Antibody Fv against a HicA family toxin

The binder covers a surface of a type II toxin-antitoxin system HicA family toxin from Gammaproteobacteria that spans several strands, their connecting loops and a helix. VH lies mainly over the strands and loops, and VL over the helix.

Target sequence: MNAKLDIQKTIEQLQQRKTNLCCEEVKSLLQSLGFEVRDGNRGGHKIFVHRGLPSFLSSSFNCGHGKNPEIKPAYIGKIIQVLKQYHDELEAYLEKTS

Starting design: VH: EVQLQQSGPELVQPGASVKISCKTSGYTFEDYAMHWVKQSHGKSLEWIGGIEPWYDGTSYKQSFKDKATLTVDKSSSTAYMELNSLTSEDSAVYYCATDDFEYWGQGTLVTVSA VL: DILLTQSPAILSVSPGERVSFSCRASQSIDGDLHWFQQRINGSPRLLIEYADDLMSGIPSRFSGSGSGTDFTLTINSVESEDIADYYCQQSFFNPLTFGSGTKLEIK

A model of the two together, with the target as the first chain:
């Protein structure tokens, strides 16, 4: 299984759909890479962490109100940056768990 | 509801160490990273580092890697920062803050006597 | 490290006036810019996250805008309780960095 290609594909999806991604789509994309996504202390707030990325602390994004609302592009930009910054650790994790 | 209560002010001599506590309540301690921030007199805020309690992961600003040690005690929902080999340049107010910086402790004044 | 340059260092305005705070990043940080208020003897208080997302409990007179390298915090009608230092902060690149701050005075 090619973990490097899977990470690249996810980044491309996030970049291409940056203004059209809903909360559940982003959650699913993160989960497919081994992230855990949890509800935060305020409505719509989501926290994501990853057990396989020892250098990554955690980060968050906000979902809008309503069912499966769209996410503001700035949060997608942050997610893309996390995937790029921790790419090597993430690749190693995915190769080990696939 | 969410509260971060830091230990009280410290007056210490050069070369000593200090350990600052940040006791939390009102949220699930393991769900958020904890950050530590330094504010020197008349200066802006400076990020020291952070610790992720779930995984015990740490990240430090390079200039603080040999100065600060971050730990947590999950059973008491308390984060700690130890500063070693103190000099007058370490005199500052130190804050703990949650991962999103939404909640901050009240600050701990550390004064290193000349 | 990303340098955040805040200008001006001091803003002096009359009550009810509109005021804007500038924060410029040394390279693009997308929309990953946050604004804090710090009153005298107080802890920093998060006002806006991700350039334009107003935090719960923050008065609607506060707003933010910008992306890339240039960001603005605006108070559309300044009140006396707004006397404070204001800081921007980025979390796009490690290490996290804060701006030098702008002091708001009411004349």
């Amino acid at each position: 299984m090619n973990a490097k290609l899977d990470i690249q594909k996810t980044i491309e999806q996030l970049q291409q759909r940056k203004t059209n991604l809903c909360c559940e789509e982003v959650k699913s994309l993160l989960q497919s890479l081994g992230f855990e996504v949890r509800d935060g202390n305020r409505g719509g707030h989501k926290i994501f962490v990853h057990r396989g990325l020892p250098s990554f602390l955690s980060s968050s994004f906000n979902c809008g109100h309503g069912k499966n609302p769209e996410i503001k592009p700035a949060y997608i930009g942050k997610i893309i940056q996390v995937l790029k910054q921790y790419h090597d650790e993430l690749e190693a994790y995915l190769e080990k768990t696939s | 509801e969410v509260q971060l209560q830091q230990s009280g002010p410290e007056l210490v001599q050069p070369g000593a160490s200090v350990k600052i506590s940040c006791k939390t309540s009102g949220y699930t301690f393991e769900d958020y990273a904890m950050h530590w921030v330094k504010q020197s007199h008349g200066k802006s805020l400076e990020w020291i580092g952070g610790i992720e309690p779930w995984y015990d992961g740490t990240s430090y600003k390079q200039s603080f890697k040999d100065k600060a040690t971050l730990t947590v005690d999950k059973s008491s929902s308390t984060a700690y920062m130890e500063l070693n080999s103190l000099t007058s340049e370490d005199s500052a107010v130190y804050y703990c803050a949650t991962d999103d910086f939404e909640y901050w402790g009240q600050g701990t004044l550390v004064t290193v006597s000349a | 490290d990303i340098l955040l340059t805040q200008s001006p260092a001091i803003l002096s305005v009359s009550p009810g006036e509109r005021v804007s705070f500038s924060c410029r990043a040394s390279q693009s940080i997308d929309g990953d810019l946050h604004w804090f208020q710090q009153r005298i003897n107080g802890s920093p208080r998060l006002l806006i996250e991700y350039a334009d997302d107003l935090m719960s409990g923050i008065p609607s007179r506060f707003s933010g805008s910008g992306s890339g390298t240039d960001f603005t915090l605006t108070i559309n009608s300044v009140e006396s309780e707004d006397i404070a230092d204001y800081y921007c902060q980025q979390s796009f690149f490690n290490p996290l960095t804060f701006g030098s701050g702008t002091k708001l005075e009411i004349k």

Every structure here, like every reported gain, loss or lack of effect, is a computational estimate rather than a measurement. Numbering is sequential along each chain. Binder residues are marked VH or VL, and unmarked residues are the target's. The parent is the best design so far.

Trial 1. The changes are VH G57H in CDR-H2, VH D100S in CDR-H3 and VL F92W in CDR-L3. The glycine grazes P54 and L57, the aspartate pairs with R42, and the phenylalanine rests on Q81. The set is predicted to be strongly beneficial and becomes the parent. The histidine hydrogen-bonds to the backbone of R51, L53 and F56 while nestling against that loop, and the tryptophan spreads over G77, K78 and Q81. These gains probably outweigh the salt bridge that the serine gives up.

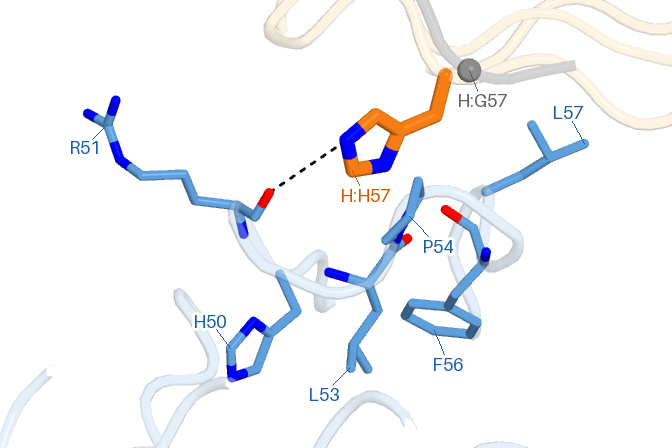
VH G57H beside the target's H50–L57 loop, with the old side chain gray, the new one orange and target residues blue. Throughout, dashed lines are the polar contacts of just the one model drawn; the text goes by what most predictions agree on, which may be fewer bonds.

Trial 2. VH D31E, VH Y55F and VL M55L alter, respectively, a salt bridge to R38, a ring that hydrogen-bonds to E36, and a contact with R42. Together they are predicted to be advantageous and are carried forward. The phenylalanine lies against V49, H50 and R51, the glutamate touches R38 without the salt bridge, and the leucine only brushes R42. VH S100 gains a hydrogen bond to H45. A less polar ring may suit V49, though no change is isolated.

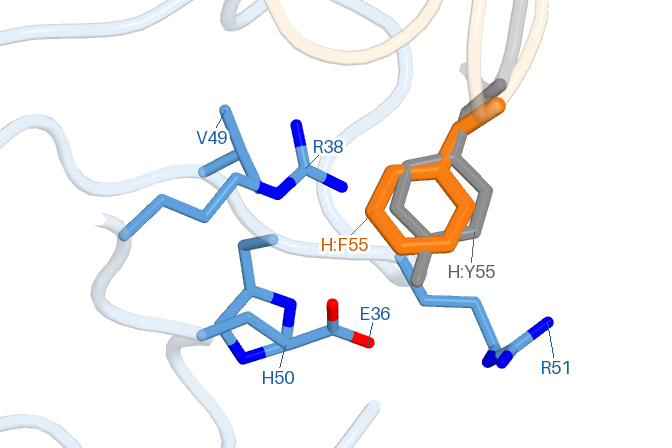
VH Y55F with E36, R38, V49, H50 and R51.

Trial 3. VH H57Y replaces the loop-binding histidine, alongside VH S100N (bonded to H45), VH Y103R (near N41) and VL Y50R (against A74, Y75 and K78). The combination is predicted to be severely damaging. The pose shifts, the new tyrosine keeps only the F56 bond, and the asparagine turns to N41. Neither arginine makes firm contact, and added positive charge probably suits this basic surface poorly.

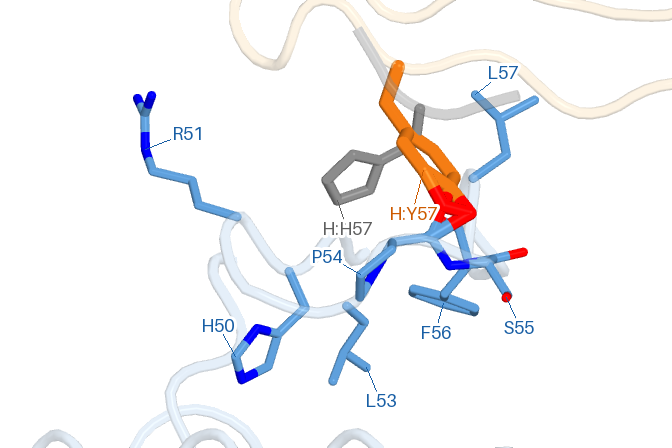
VH H57Y with the H50–L57 loop.

Trial 4. VH E31A shortens a residue touching R38, while VH I51P, VH T58N and VH S59N alter CDR-H2 residues that graze L57 or, for the serine, rest on it. A large deleterious effect is predicted. The binder moves, none of the new residues holds the target firmly, and VH Y32 leaves D39 and I47. The proline may distort the strand supporting CDR-H2.

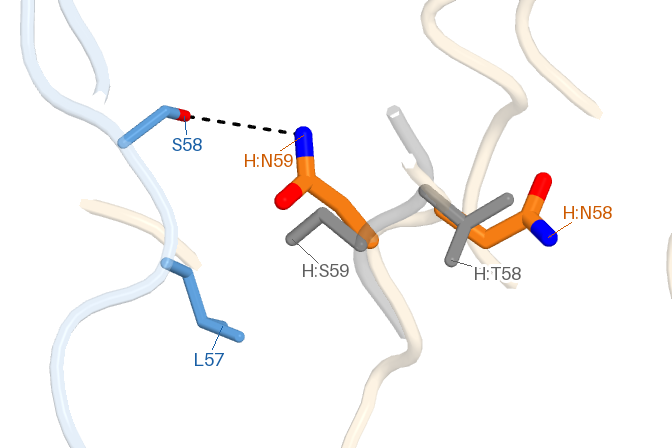
VH S59N and VH T58N near L57 and S58, with the old binder overlaid on the new pose.

Trial 5. VH G50Y and VH S59E enlarge small residues beside L57, and VL D32E lengthens the acid paired with K78. This is predicted to be highly damaging. Both new VH residues hydrogen-bond to S58, and the VL glutamate keeps K78 and adds Y75. However, the pose shifts and CDR-H1 loses bonds to R38 and D39, perhaps because the extra bulk displaces VH.

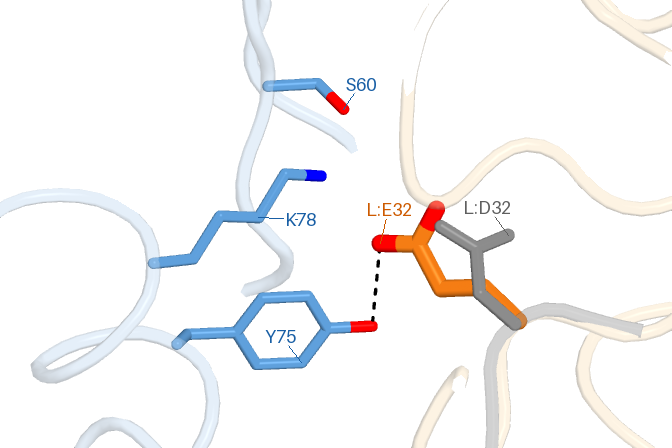
VL D32E with S60, Y75 and K78, the old binder superposed on the new pose.

Trial 6. VH G50A and VH Y103R change residues in slight contact with L57 and N41, and VL N94L replaces one hydrogen-bonded to Y86. The set is predicted to be strongly deleterious. The leucine reaches L57, the alanine still only grazes it, and the arginine finds no steady partner. VH H57 loses its hold on R51 and L53, a plausible cause of the decline.

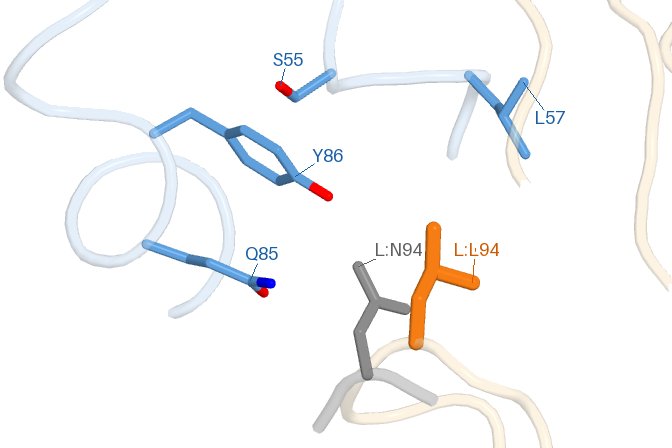
VL N94L with S55, L57, Q85 and Y86.

Trial 7. VH Y32D replaces the ring on D39 and I47, VH H57N the loop-binding histidine, and VL D32W the partner of K78. The predicted effect is very damaging. The aspartate bonds to N41, and the tryptophan covers Y75 and K78. The asparagine bonds to the backbone of H50, L53 and F56 but lacks the histidine's close packing, suggesting that hydrogen bonds alone may not suffice there.

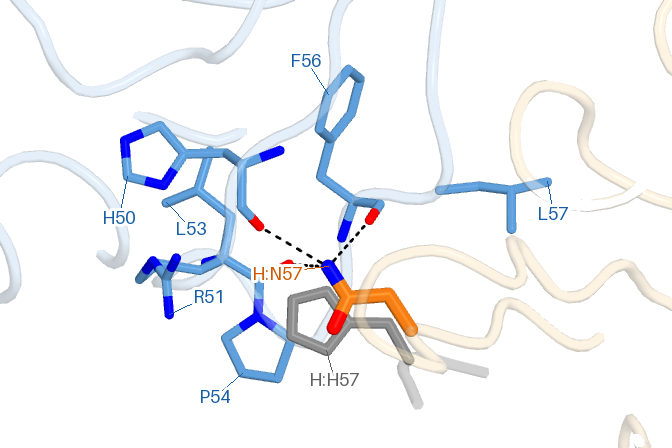
VH H57N with H50, R51, L53, P54, F56 and L57.

Trial 8. VH H57F again changes the histidine, VH E102D shortens an acid paired with R42, and VL W92F restores the starting ring where tryptophan touches G77 and Q81. These are predicted to be markedly deleterious. The R42 salt bridge survives, but VL F92 touches only Q81. VH F57 fits against the loop yet cannot hydrogen-bond to its backbone, so shape alone may be insufficient too.

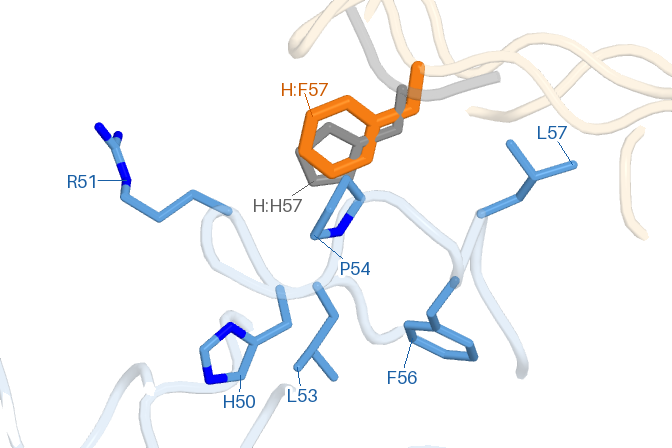
VH H57F beside the H50–L57 loop.

Trial 9. VH Y27P and VH S59N change residues near N41 and against L57, while VL E49Y replaces a framework acid bonded to R42 and N62. The trio is predicted to be heavily damaging. The asparagine gains a bond to the S55 backbone, but the tyrosine merely leans on R42 and VH Y32 loses D39 and I47. Lost charge pairing and a proline in CDR-H1 could both contribute.

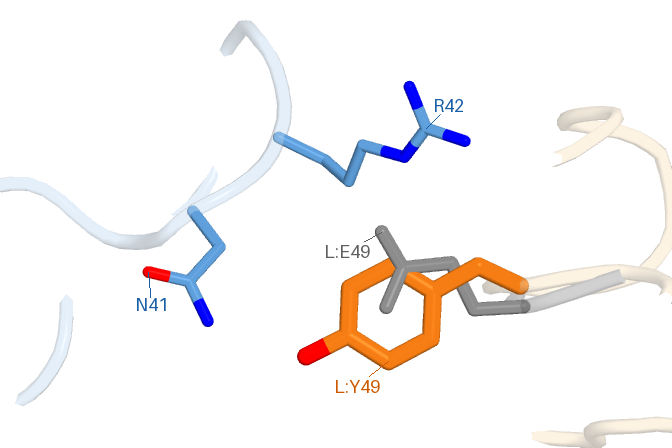
VL E49Y with N41 and R42, the old binder overlaid on the new pose.

Trial 10. The changes are VH W54K (against R38), VH H57G (on the R51 loop), VL D32F (paired with K78) and VL W92Y (over G77 and Q81). They are predicted to be strongly deleterious. The lysine pairs with E36 but sits near the like charge of R38. The phenylalanine covers A74, G77 and K78, while the tyrosine keeps only Q81. Repulsion and the glycine's lost grip on the loop are likely costs.

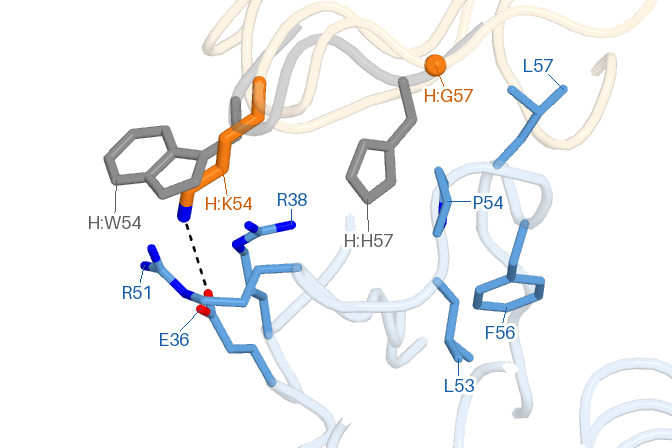
VH H57G and VH W54K with E36, R38, R51, L53, P54, F56 and L57.

Trial 11. VH E52L replaces an acid that pairs with R38 and lies against V49 and L57. It comes with VH E102D (paired with R42), VL D32A (paired with K78) and VL N94Q (bonded to Y86). The set is predicted to be beneficial and becomes the parent. The leucine keeps V49 and L57, plausibly a better match for these nonpolar side chains, and the glutamine bonds to the backbone of S55 and F56. The aspartate retains R42, while the alanine makes no lasting contact. Salt bridges to R38 and K78 thus appear dispensable here, and VH H57 gives up part of its loop contact.

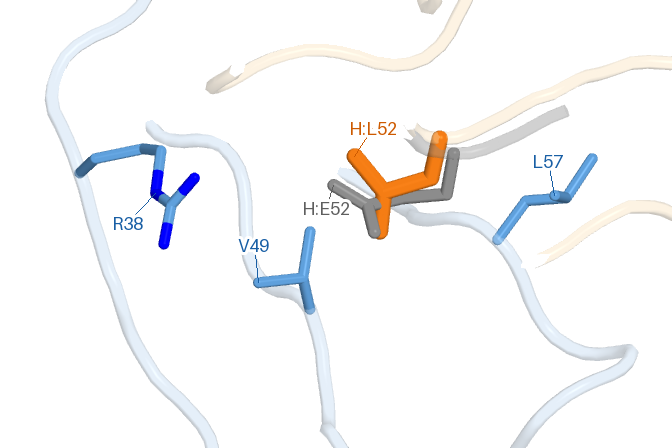
VH E52L with R38, V49 and L57.

Trial 12. VH W54E replaces the ring touching E36 and R38, VL F93N the ring on Q81 and Q85, and VL Q94E the amide bonded to S55 and F56. The combination is predicted to be neutral, so the parent stays. VH E54 pairs with R38 but approaches the like charge of E36. The asparagine bonds to Q81, while VL E94 loses the backbone bonds. Gains and losses may cancel.

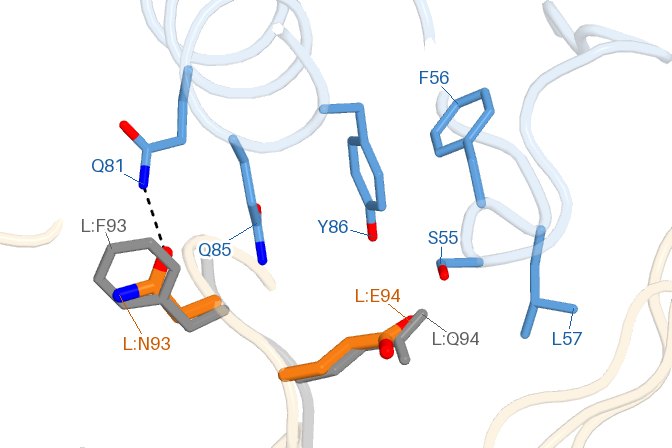
VL Q94E and VL F93N with S55, F56, L57, Q81, Q85 and Y86.

Trial 13. VH F55D replaces the ring over E36 and V49–R51, VL Y50W the ring on A74, Y75 and K78, and VL Q94F the partner of S55 and F56. A severely damaging effect is predicted. The tryptophan keeps its position's contacts and adds a backbone bond to K72, and the phenylalanine reaches L57. The aspartate hardly meets the target and VH H57 loses R51, so a weakened hold on that loop is a likely cause.

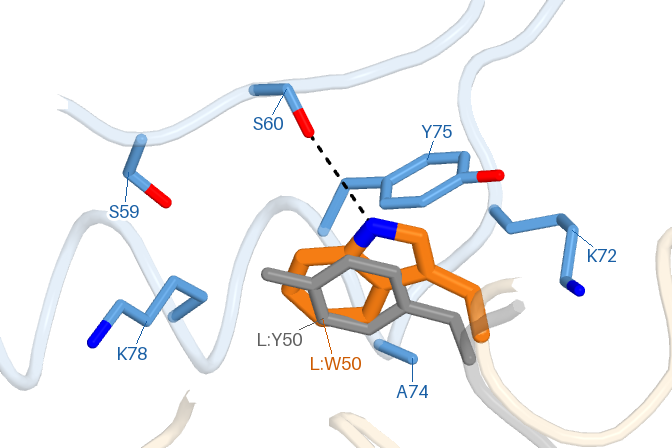
VL Y50W with S59, S60, K72, A74, Y75 and K78.

Trial 14. VH D102L and VL D30Y replace acids paired with R42 and K18, and VL G31K enlarges a residue near A74. This is predicted to be deleterious. The tyrosine bonds to the P73 backbone and joins the lysine against A74, while the leucine only skims N41 and R42. The new contacts apparently do not repay the lost salt bridges.

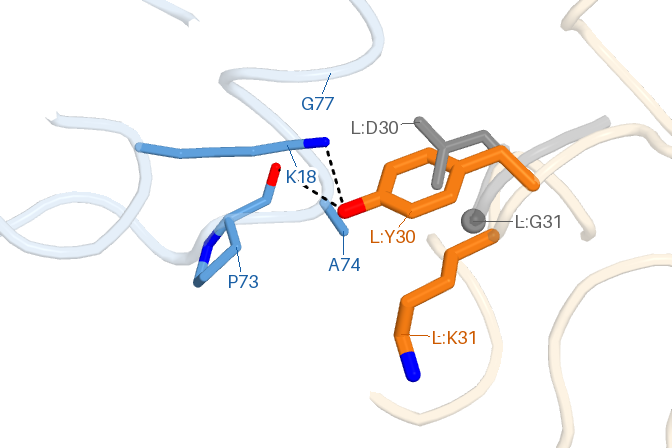
VL D30Y and VL G31K with K18, P73, A74 and G77.

Trial 15. VH S59G trims a residue touching S55 and L57, VL E49L replaces the acid bonded to R42 and N62, and VL Y50W enlarges the ring on A74, Y75 and K78. The set is predicted to be highly damaging. The tryptophan keeps those contacts, but the glycine and leucine have little hold on the target. As in trial 9, losing the framework acid may matter, though VH S59 changes both times too.

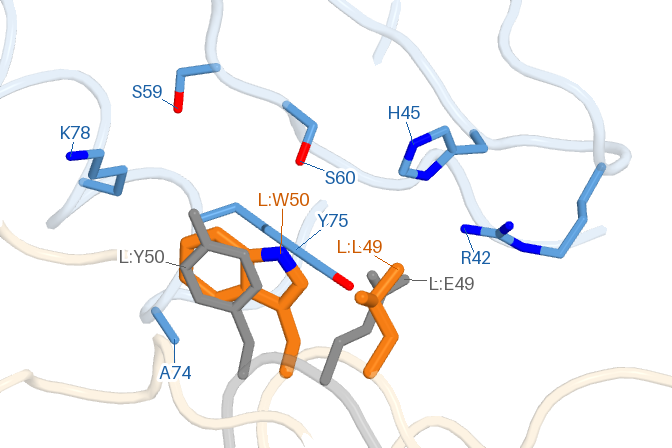
VL Y50W and VL E49L with R42, H45, S59, S60, A74, Y75 and K78.

The best design is that of trial 11, which also carries the changes from trials 1 and 2. It is predicted to be far better than the start, with a confidently modelled interface.

Final design: VH: EVQLQQSGPELVQPGASVKISCKTSGYTFEEYAMHWVKQSHGKSLEWIGGILPWFDHTSYKQSFKDKATLTVDKSSSTAYMELNSLTSEDSAVYYCATDSFDYWGQGTLVTVSA VL: DILLTQSPAILSVSPGERVSFSCRASQSIDGALHWFQQRINGSPRLLIEYADDLLSGIPSRFSGSGSGTDFTLTINSVESEDIADYYCQQSWFQPLTFGSGTKLEIK

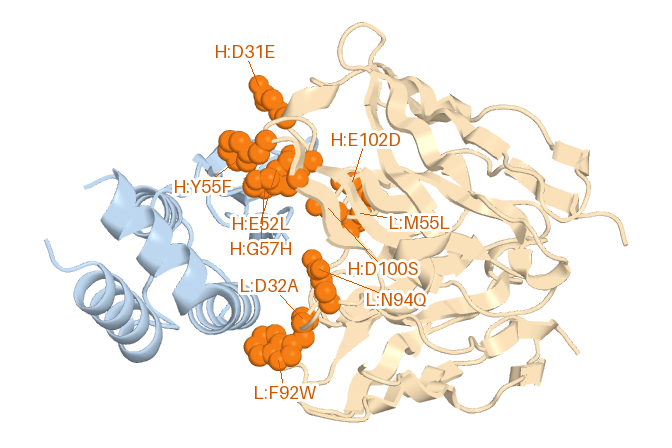
The final complex, with the target pale blue, the binder pale orange and side chains that differ from the start as orange spheres.

Because changes always come in groups, preferences at single positions are inferences. On the V49–L57 stretch, the predictions favor histidine at VH 57, which combines close packing with hydrogen bonds to the target backbone. Nonpolar VH L52 and VH F55, a small VH S59 and the amide of VL Q94 surround it. Elsewhere they favor aromatic rings: VH Y32 on I47, VL Y50 on A74, Y75 and K78, and the broad VL W92 over G77 to Q81.

They also favor keeping acids at VL 49 and VH 102 for R42, VL 30 for K18, and VL 52 and VL 53 (both untested) for K72. Not every salt bridge is needed, since the best design does without those from VH 31, VH 52, VH 100 and VL 32. The predictions argue against added positive charge, prolines in or beside the VH loops, and larger side chains at VH 50, VH 59 or VL 32.